The target was the ubiquinol-cytochrome c chaperone domain-containing protein from Hyphomicrobiales.

Target sequence: MIFGLFRKRNHNQIIVVRQYDVLTAMARQPVFYTDYDVPDTVMGRFELLSAVMILFFRRTRSSATSGQELAQEIIDAFFEDIDYSIRELGIGDNSVPKRMKKLAGMFYGRLESYAAAMDGNDRDALAAALRRNIYPTAGEEAPSMLGLADWMTMAETHLASVAEAEIATGSAILPQPGGIDKDVA

Starting nanobody, numbered sequentially along the chain: QVQLVESGGGLVQAGGSLRLSCAASGRTDDIIIMAWFRQAPGKEREFVAAVIGSVVTFYADSVKGRFTISRDNAKNTVFLQMNSLKPEDTAVYYCAAKNSYKLRFSPSYFDYWGQGTQVTVSS

Computed backbone of the complex, before any changes:
């Protein structure tokens, strides 16, 4: 009841959770890790979920204030989940704030670089940014990341067509990442 | 430990423009979010705009389309370009900063504040 009282003001909380669950479910699909060259590691999952979150955030930039606030709350929920997961390991409570600031810096840096590439309609720049972020130590053996860049571009186009009502109710859906079509565009 | 100094305020006719600047000094490497707030006489301090990095921006509805926040990361300086000013924009404008990544923009979430600069818009 006590926590219920504070959470009762959070009708947006139900909407936030609904939309956040859609985004996390998208990022958990195995095809990203088997076909799109995302490493199936803790950091690879962070990178993919970050990319998915960035796509949603970018869509809400043209929305009414409630859609923008929804994206803000979803990003905050994302970092709350990370904070919880780190603390659940039962370690270094003094080090968690510093770790969280580093991860947030990484996320906003990705937002800037992916946005720059997508605003410029620059497929190669997006793939290069994904490659640098997801494979920072692999050098020339890193995959090109063109497949994921193409999915992100398709997802951005799809999200542009999503109605404002879907945004407002936390019902926006991203397109399925299907198998890679080997036909070159 | 962080000092914020605003400049660029003044008196301007309705429909006019002003550009505010805020220079940050001290331990600026911990600053994640910089923002502008304003306070009209007899009113509470209200959010105007925020920026993360150089391109991630947020605006209050009352200023969208008229105000632009930008940040020069090399100089730790944030700007507020105010166009199409209205008498309702008359206020003391405050620069604020925080080392938190939370996207909550009420005044209580900001750690550092400037002294404020007066903007007066006459009809």

All structures and binding changes described here were computed, and none was measured experimentally.

## Variant 1: Val56 to Ala

Our model suggested that mutating the binder's Val56 to Ala greatly hindered recognition of the target. In the starting design, this CDR2 valine rested against the target's Phe57 and Leu111. The variant could not be placed reliably, perhaps because a lone methyl group left that hydrophobic patch unfilled. The starting sequence remained the working design.

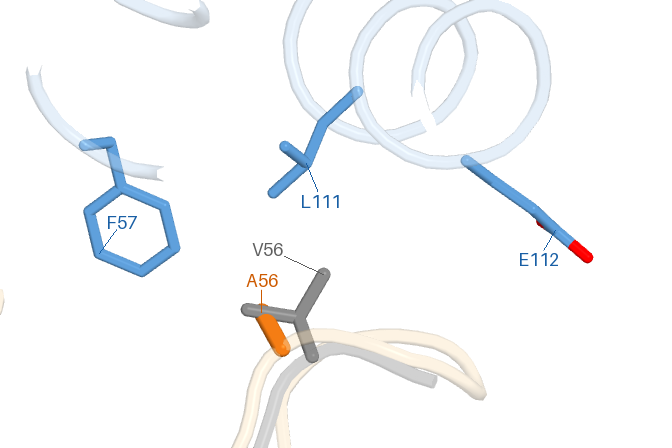
Val56 to Ala near target Phe57, Leu111 and Glu112, with the old side chain in gray, the new in orange and target residues in blue. Dashes in these pictures mark polar contacts in a single prediction; a bond that most other predictions lack is treated as absent in the text.

## Variant 2: Thr57 to Pro and Lys102 to Ala

We evaluated Thr57 to Pro in CDR2 together with Lys102 to Ala in CDR3. This binder was predicted to bind far more weakly than the working design, and its position was uncertain. Thr57 had made a backbone hydrogen bond to target Arg61, and Lys102 a salt bridge with target Glu80. Proline restricts the backbone and alanine has no charge, so either could have contributed. Neither was kept.

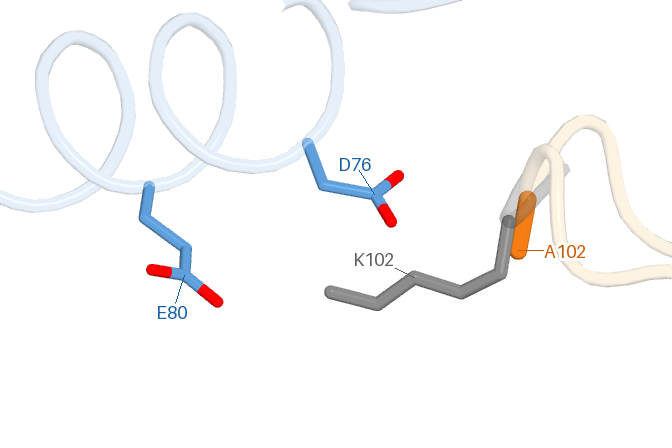
Lys102 to Ala near target Asp76 and Glu80.

## Variant 3: Tyr101 to Gln and Arg104 to Pro

With the CDR3 mutations Tyr101 to Gln and Arg104 to Pro in place, the binder was expected to bind much worse. Tyr101 had nestled among the target's Phe79, Met100, Lys101 and Ala104, with a backbone hydrogen bond to Tyr108, whereas Arg104 only grazed target Asp76. No dependable complex emerged. Losing the aromatic ring was a plausible cause, but proline could also have distorted the loop. Both were discarded.

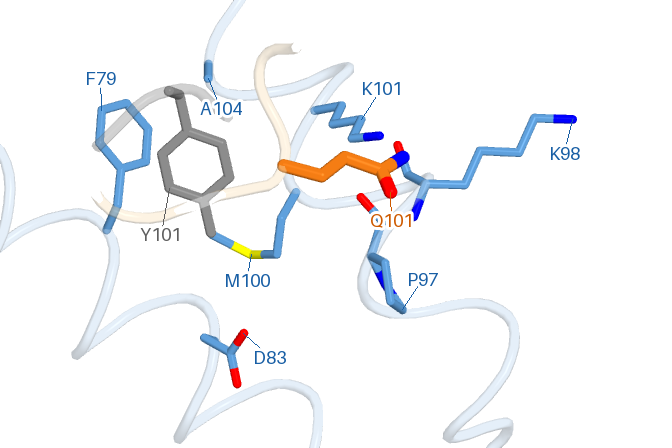
Tyr101 to Gln, overlaid on the earlier pose, near target Phe79, Met100, Lys101 and Ala104.

## Variant 4: Ile52 to Glu

The model indicated that Ile52 to Glu severely impaired recognition. This CDR2 isoleucine had leaned on the ring of target Tyr108, and the variant had no well-defined binding mode. Replacing a hydrophobic contact with a carboxylate, which is costly to shield from water, probably accounted for the loss. Ile52 was retained.

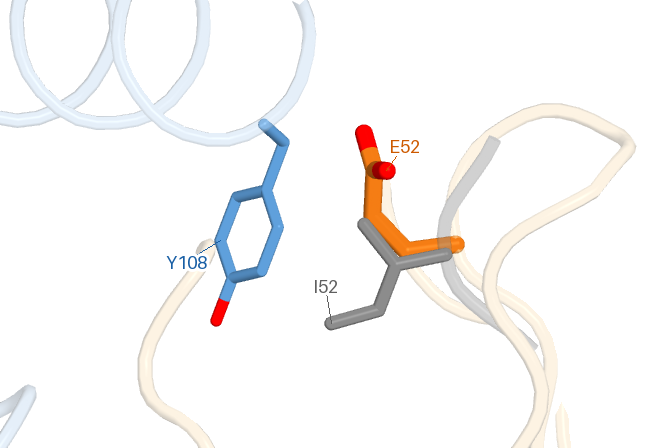
Ile52 to Glu beside target Tyr108.

## Variant 5: Val56 to Ile

We evaluated Val56 to Ile. This binder was predicted to bind far more strongly and became the working design. Isoleucine kept valine's contacts with target Phe57 and Leu111 and also reached Tyr108. Together with the alanine result, this suggested that the patch rewarded fuller hydrophobic packing. Elsewhere, binder Lys64 gained a hydrogen bond to the backbone of target Ser63, and binder Lys102 lost its salt bridge with target Glu80, which therefore appeared dispensable.

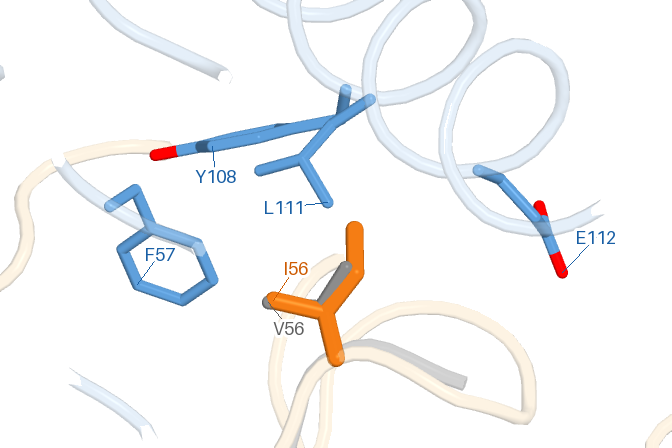
Val56 to Ile among target Phe57, Tyr108, Leu111 and Glu112.

## Variant 6: Val55 to Thr

With Val55 to Thr in CDR2, the binder was expected to bind better, and the mutation was carried forward. Valine had simply rested against target Glu112, whereas threonine formed both backbone and side-chain hydrogen bonds to it. The two side chains are similar in shape, so the gain likely came from offering the carboxylate a hydroxyl instead of a methyl group.

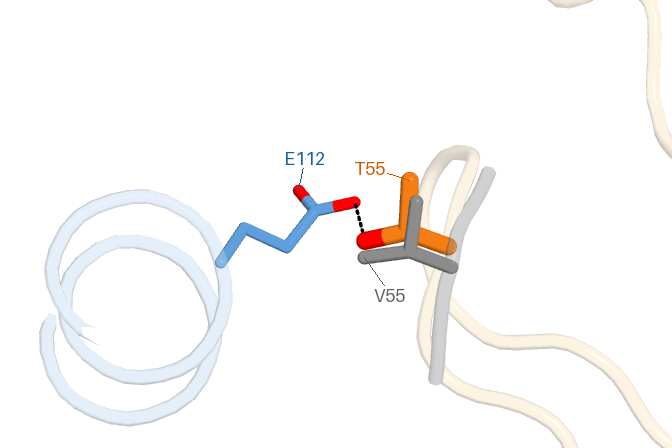
Val55 to Thr beside target Glu112.

## Variant 7: Phe58 to Thr and Lys102 to Asn

Our model suggested that Phe58 to Thr, combined with Lys102 to Asn, strongly hindered recognition. The CDR2 phenylalanine had lain against the target's Phe57, Gln68 and Gln72, while Lys102 by then only brushed target Asp76. The variant's placement was unreliable. Removal of the broad ring seemed the likelier cause, although it was not tested alone. The working design was unchanged.

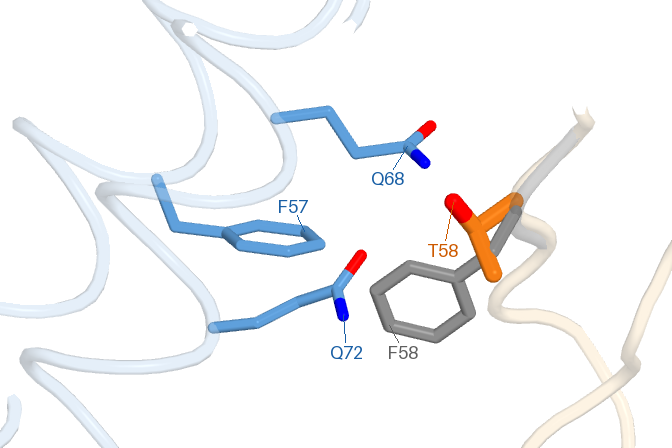
Phe58 to Thr, overlaid on the earlier pose, near target Phe57, Gln68 and Gln72.

## Variant 8: Asn99 to His and Tyr101 to Leu

We evaluated Asn99 to His with Tyr101 to Leu, both in CDR3. This binder was predicted to bind much more weakly, and no convincing complex was obtained. Asn99 had made only marginal contact with target Lys101. Leucine, though hydrophobic, may have been unable to span the surface that tyrosine covered from target Phe79 to Ala104. As in variant 3, a second mutation prevented firm attribution, and the pair was dropped.

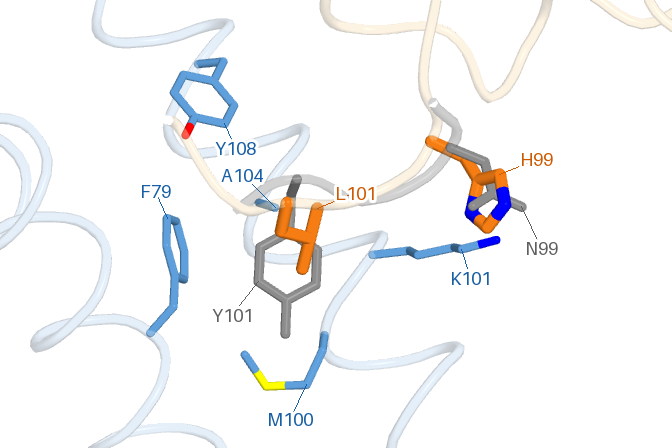
Tyr101 to Leu and Asn99 to His near target Phe79, Met100, Lys101, Ala104 and Tyr108.

## Variant 9: Ser54 to Thr

With Ser54 to Thr in CDR2, the binder was expected to bind about as well as the working design. Both residues made a backbone hydrogen bond to target Glu112, so the added methyl group apparently had little to contribute. Ser54 stayed.

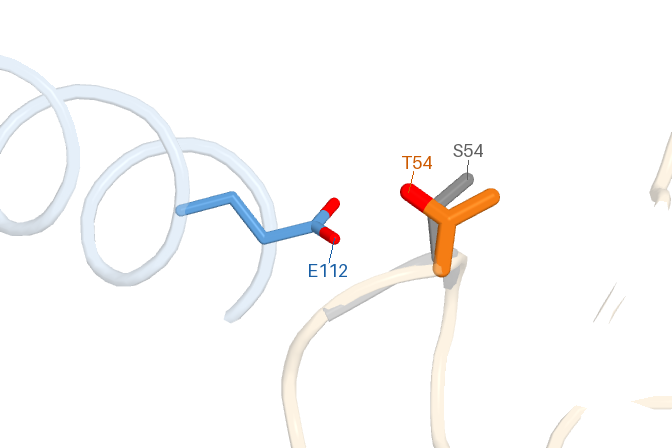
Ser54 to Thr beside target Glu112.

## Variant 10: Leu103 to Val

The model indicated that Leu103 to Val greatly impaired recognition. This CDR3 leucine had packed against target Gln72 and Ile75 while making backbone hydrogen bonds to Gln72 and Asp76. The variant found no reliable position. Valine is shorter and branches next to the backbone, so it may have fitted this helical surface poorly. Leu103 was kept.

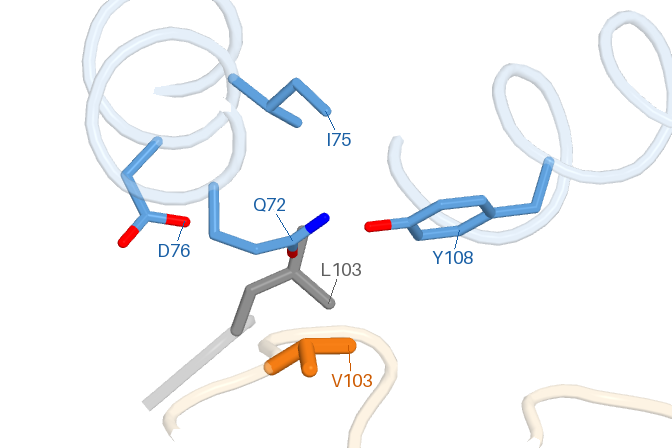
Leu103 to Val near target Gln72, Ile75, Asp76 and Tyr108.

## Variant 11: Phe105 to Tyr

We evaluated Phe105 to Tyr in CDR3. This binder was predicted to bind far more weakly and was set aside. Phenylalanine had rested on target Gln72, and the variant could not be positioned with confidence. That contact did not explain why one added hydroxyl had so large an effect.

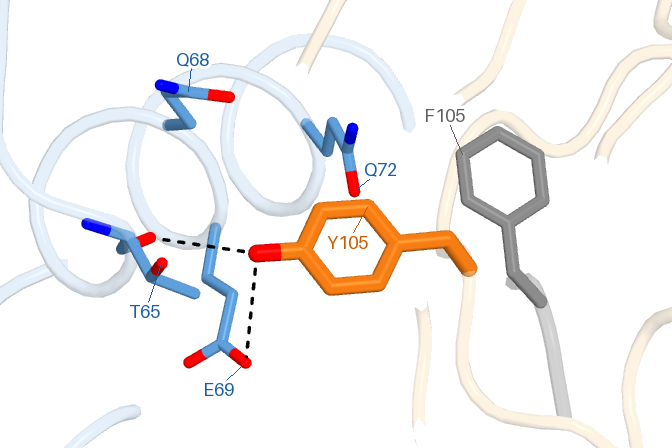
Phe105 to Tyr near target Thr65, Gln68, Glu69 and Gln72.

## Variant 12: Ile32 to Phe and Lys102 to Tyr

With Ile32 to Phe in CDR1 and Lys102 to Tyr in CDR3, the binder was expected to bind better, and both entered the working design. Ile32 had been packing on target Tyr108, while phenylalanine also covered Lys101, Ala104 and Gly105. Small residues such as alanine and glycine leave room for a ring to lie close to a helix. Tyr102 turned a glancing contact with target Asp76 into packing on Asp76, Phe79 and Glu80. Either ring could have supplied the gain.

Elsewhere, binder Lys64 gained a hydrogen bond to target Gln68. The binder's Phe58 and Tyr59 lost contacts with Gln68, and its Asp61 lost a backbone hydrogen bond to target Thr65.

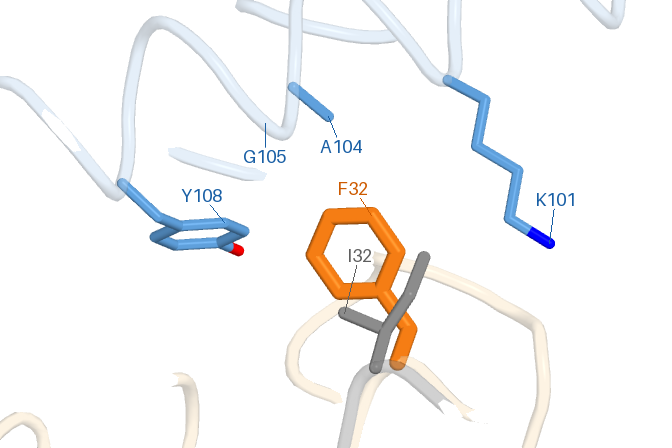
Ile32 to Phe near target Lys101, Ala104, Gly105 and Tyr108.

## Variant 13: Phe105 to Asn

Our model suggested that Phe105 to Asn hindered recognition, and it was not adopted. Both the old and new residues now only skimmed target Gln72. Binder Arg104 gained packing and a backbone hydrogen bond with target Asp76, and binder Lys64 switched its hydrogen bond from target Gln68 to the Ser63 backbone. These shifts did not clearly explain the loss. Since tyrosine also fared poorly, Phe105 may have supported the loop's shape.

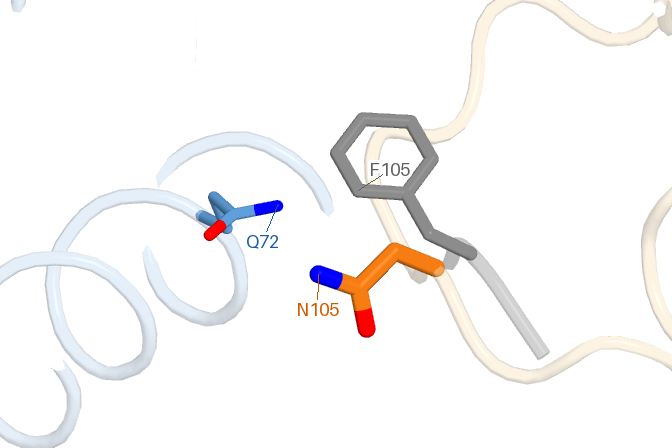
Phe105 to Asn beside target Gln72.

## Variant 14: Tyr102 to Leu

We evaluated Tyr102 to Leu. This binder was predicted to bind about as strongly as the working design, which kept its tyrosine. Leucine still packed on target Asp76 but no longer on Phe79 or Glu80. Binder Asn99 gained a hydrogen bond to target Lys101, while binder Tyr101 lost its backbone bond to target Tyr108. An aromatic ring thus appeared unnecessary at position 102.

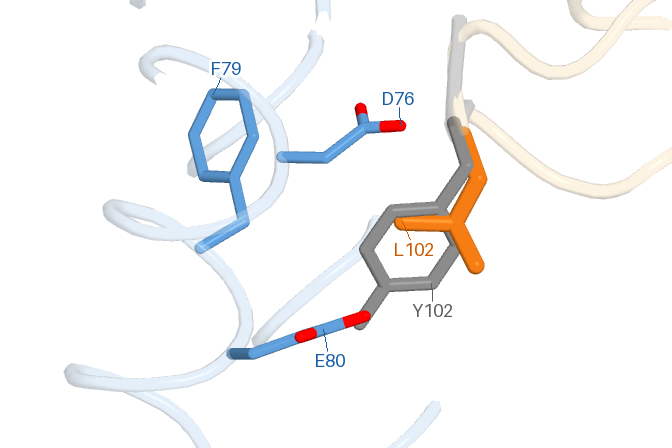
Tyr102 to Leu near target Asp76, Phe79 and Glu80.

## Variant 15: Gly53 to Ile and Leu103 to Phe

With Gly53 to Ile in CDR2 and Leu103 to Phe in CDR3, the binder was expected to bind far worse. Gly53 had scarcely contacted target Glu112, whereas Leu103 was by then packed against target Gln72, Ile75 and Tyr108. No trustworthy complex resulted. Phenylalanine may have overfilled a site suited to leucine, or isoleucine may have strained a turn that needed glycine. Neither was retained.

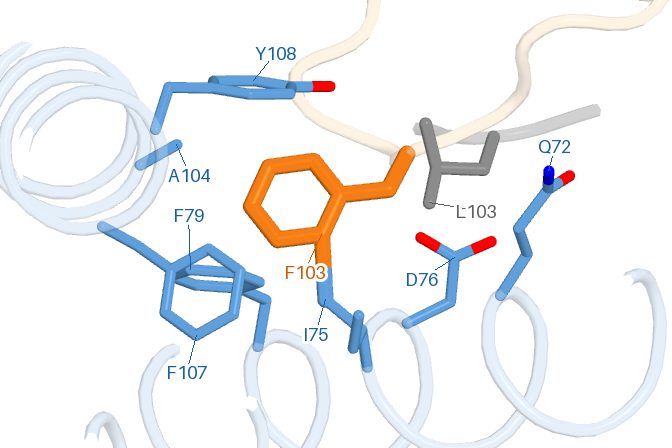
Leu103 to Phe near target Gln72, Ile75, Asp76, Phe79 and Tyr108.

## Variant 16: Tyr102 to Pro

The model indicated that Tyr102 to Pro severely hindered recognition, and the working design stood. Proline gave up tyrosine's packing on target Asp76, Phe79 and Glu80, remaining only loosely near Asp76. Binder Tyr101 also lost its packing on target Lys101, although binder Ser54 gained a hydrogen bond to target Glu112. Because leucine had been tolerated with reduced packing, proline's backbone constraint was the more likely problem.

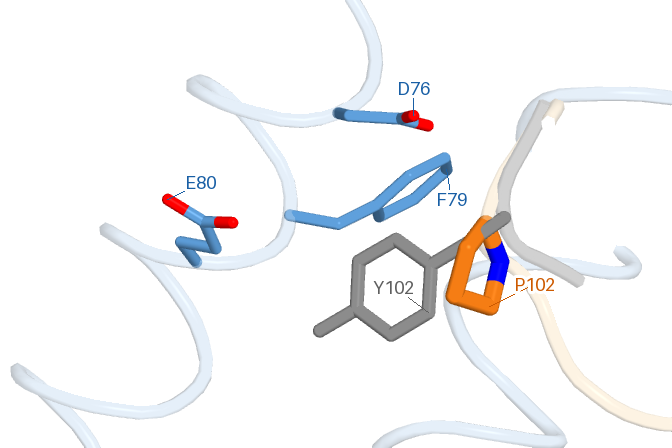
Tyr102 to Pro near target Asp76, Phe79 and Glu80.

## Final design and target preferences

The best design was variant 12, carrying Ile32 to Phe, Val55 to Thr, Val56 to Ile and Lys102 to Tyr. It was predicted to bind far better than the starting nanobody, with a confidently modelled interface.

Final sequence: QVQLVESGGGLVQAGGSLRLSCAASGRTDDIFIMAWFRQAPGKEREFVAAVIGSTITFYADSVKGRFTISRDNAKNTVFLQMNSLKPEDTAVYYCAAKNSYYLRFSPSYFDYWGQGTQVTVSS

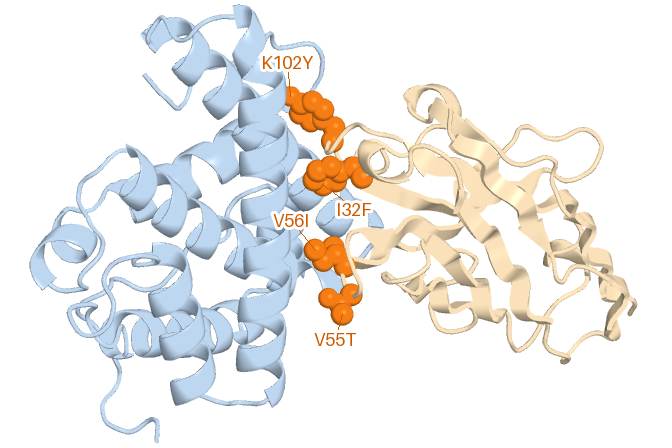
The final complex, with the target in pale blue, the binder in pale orange and side chains differing from the start as orange spheres.

The predictions favored close hydrophobic packing on the target's helices, especially around its Tyr108, which the binder's Phe32, Ile52, Ile56 and Leu103 all contacted. Isoleucine suited binder position 56, leucine suited 103, and a hydroxyl at 55 suited target Glu112. Aromatic residues at binder positions 32, 58 and 101 appeared useful, though these were only changed alongside other positions. Polar contacts completed the interface, linking binder Thr57 to target Arg61, framework Asp61 and Lys64 to target Thr65 and Gln68, and binder Arg104 to target Asp76 and Glu80 through salt bridges.

On the binder, the predictions allowed serine or threonine at 54 and tyrosine or leucine at 102. They argued against shrinking 56 or 103, placing an acidic residue at 52, introducing proline at 102, and replacing Phe105 with tyrosine or asparagine.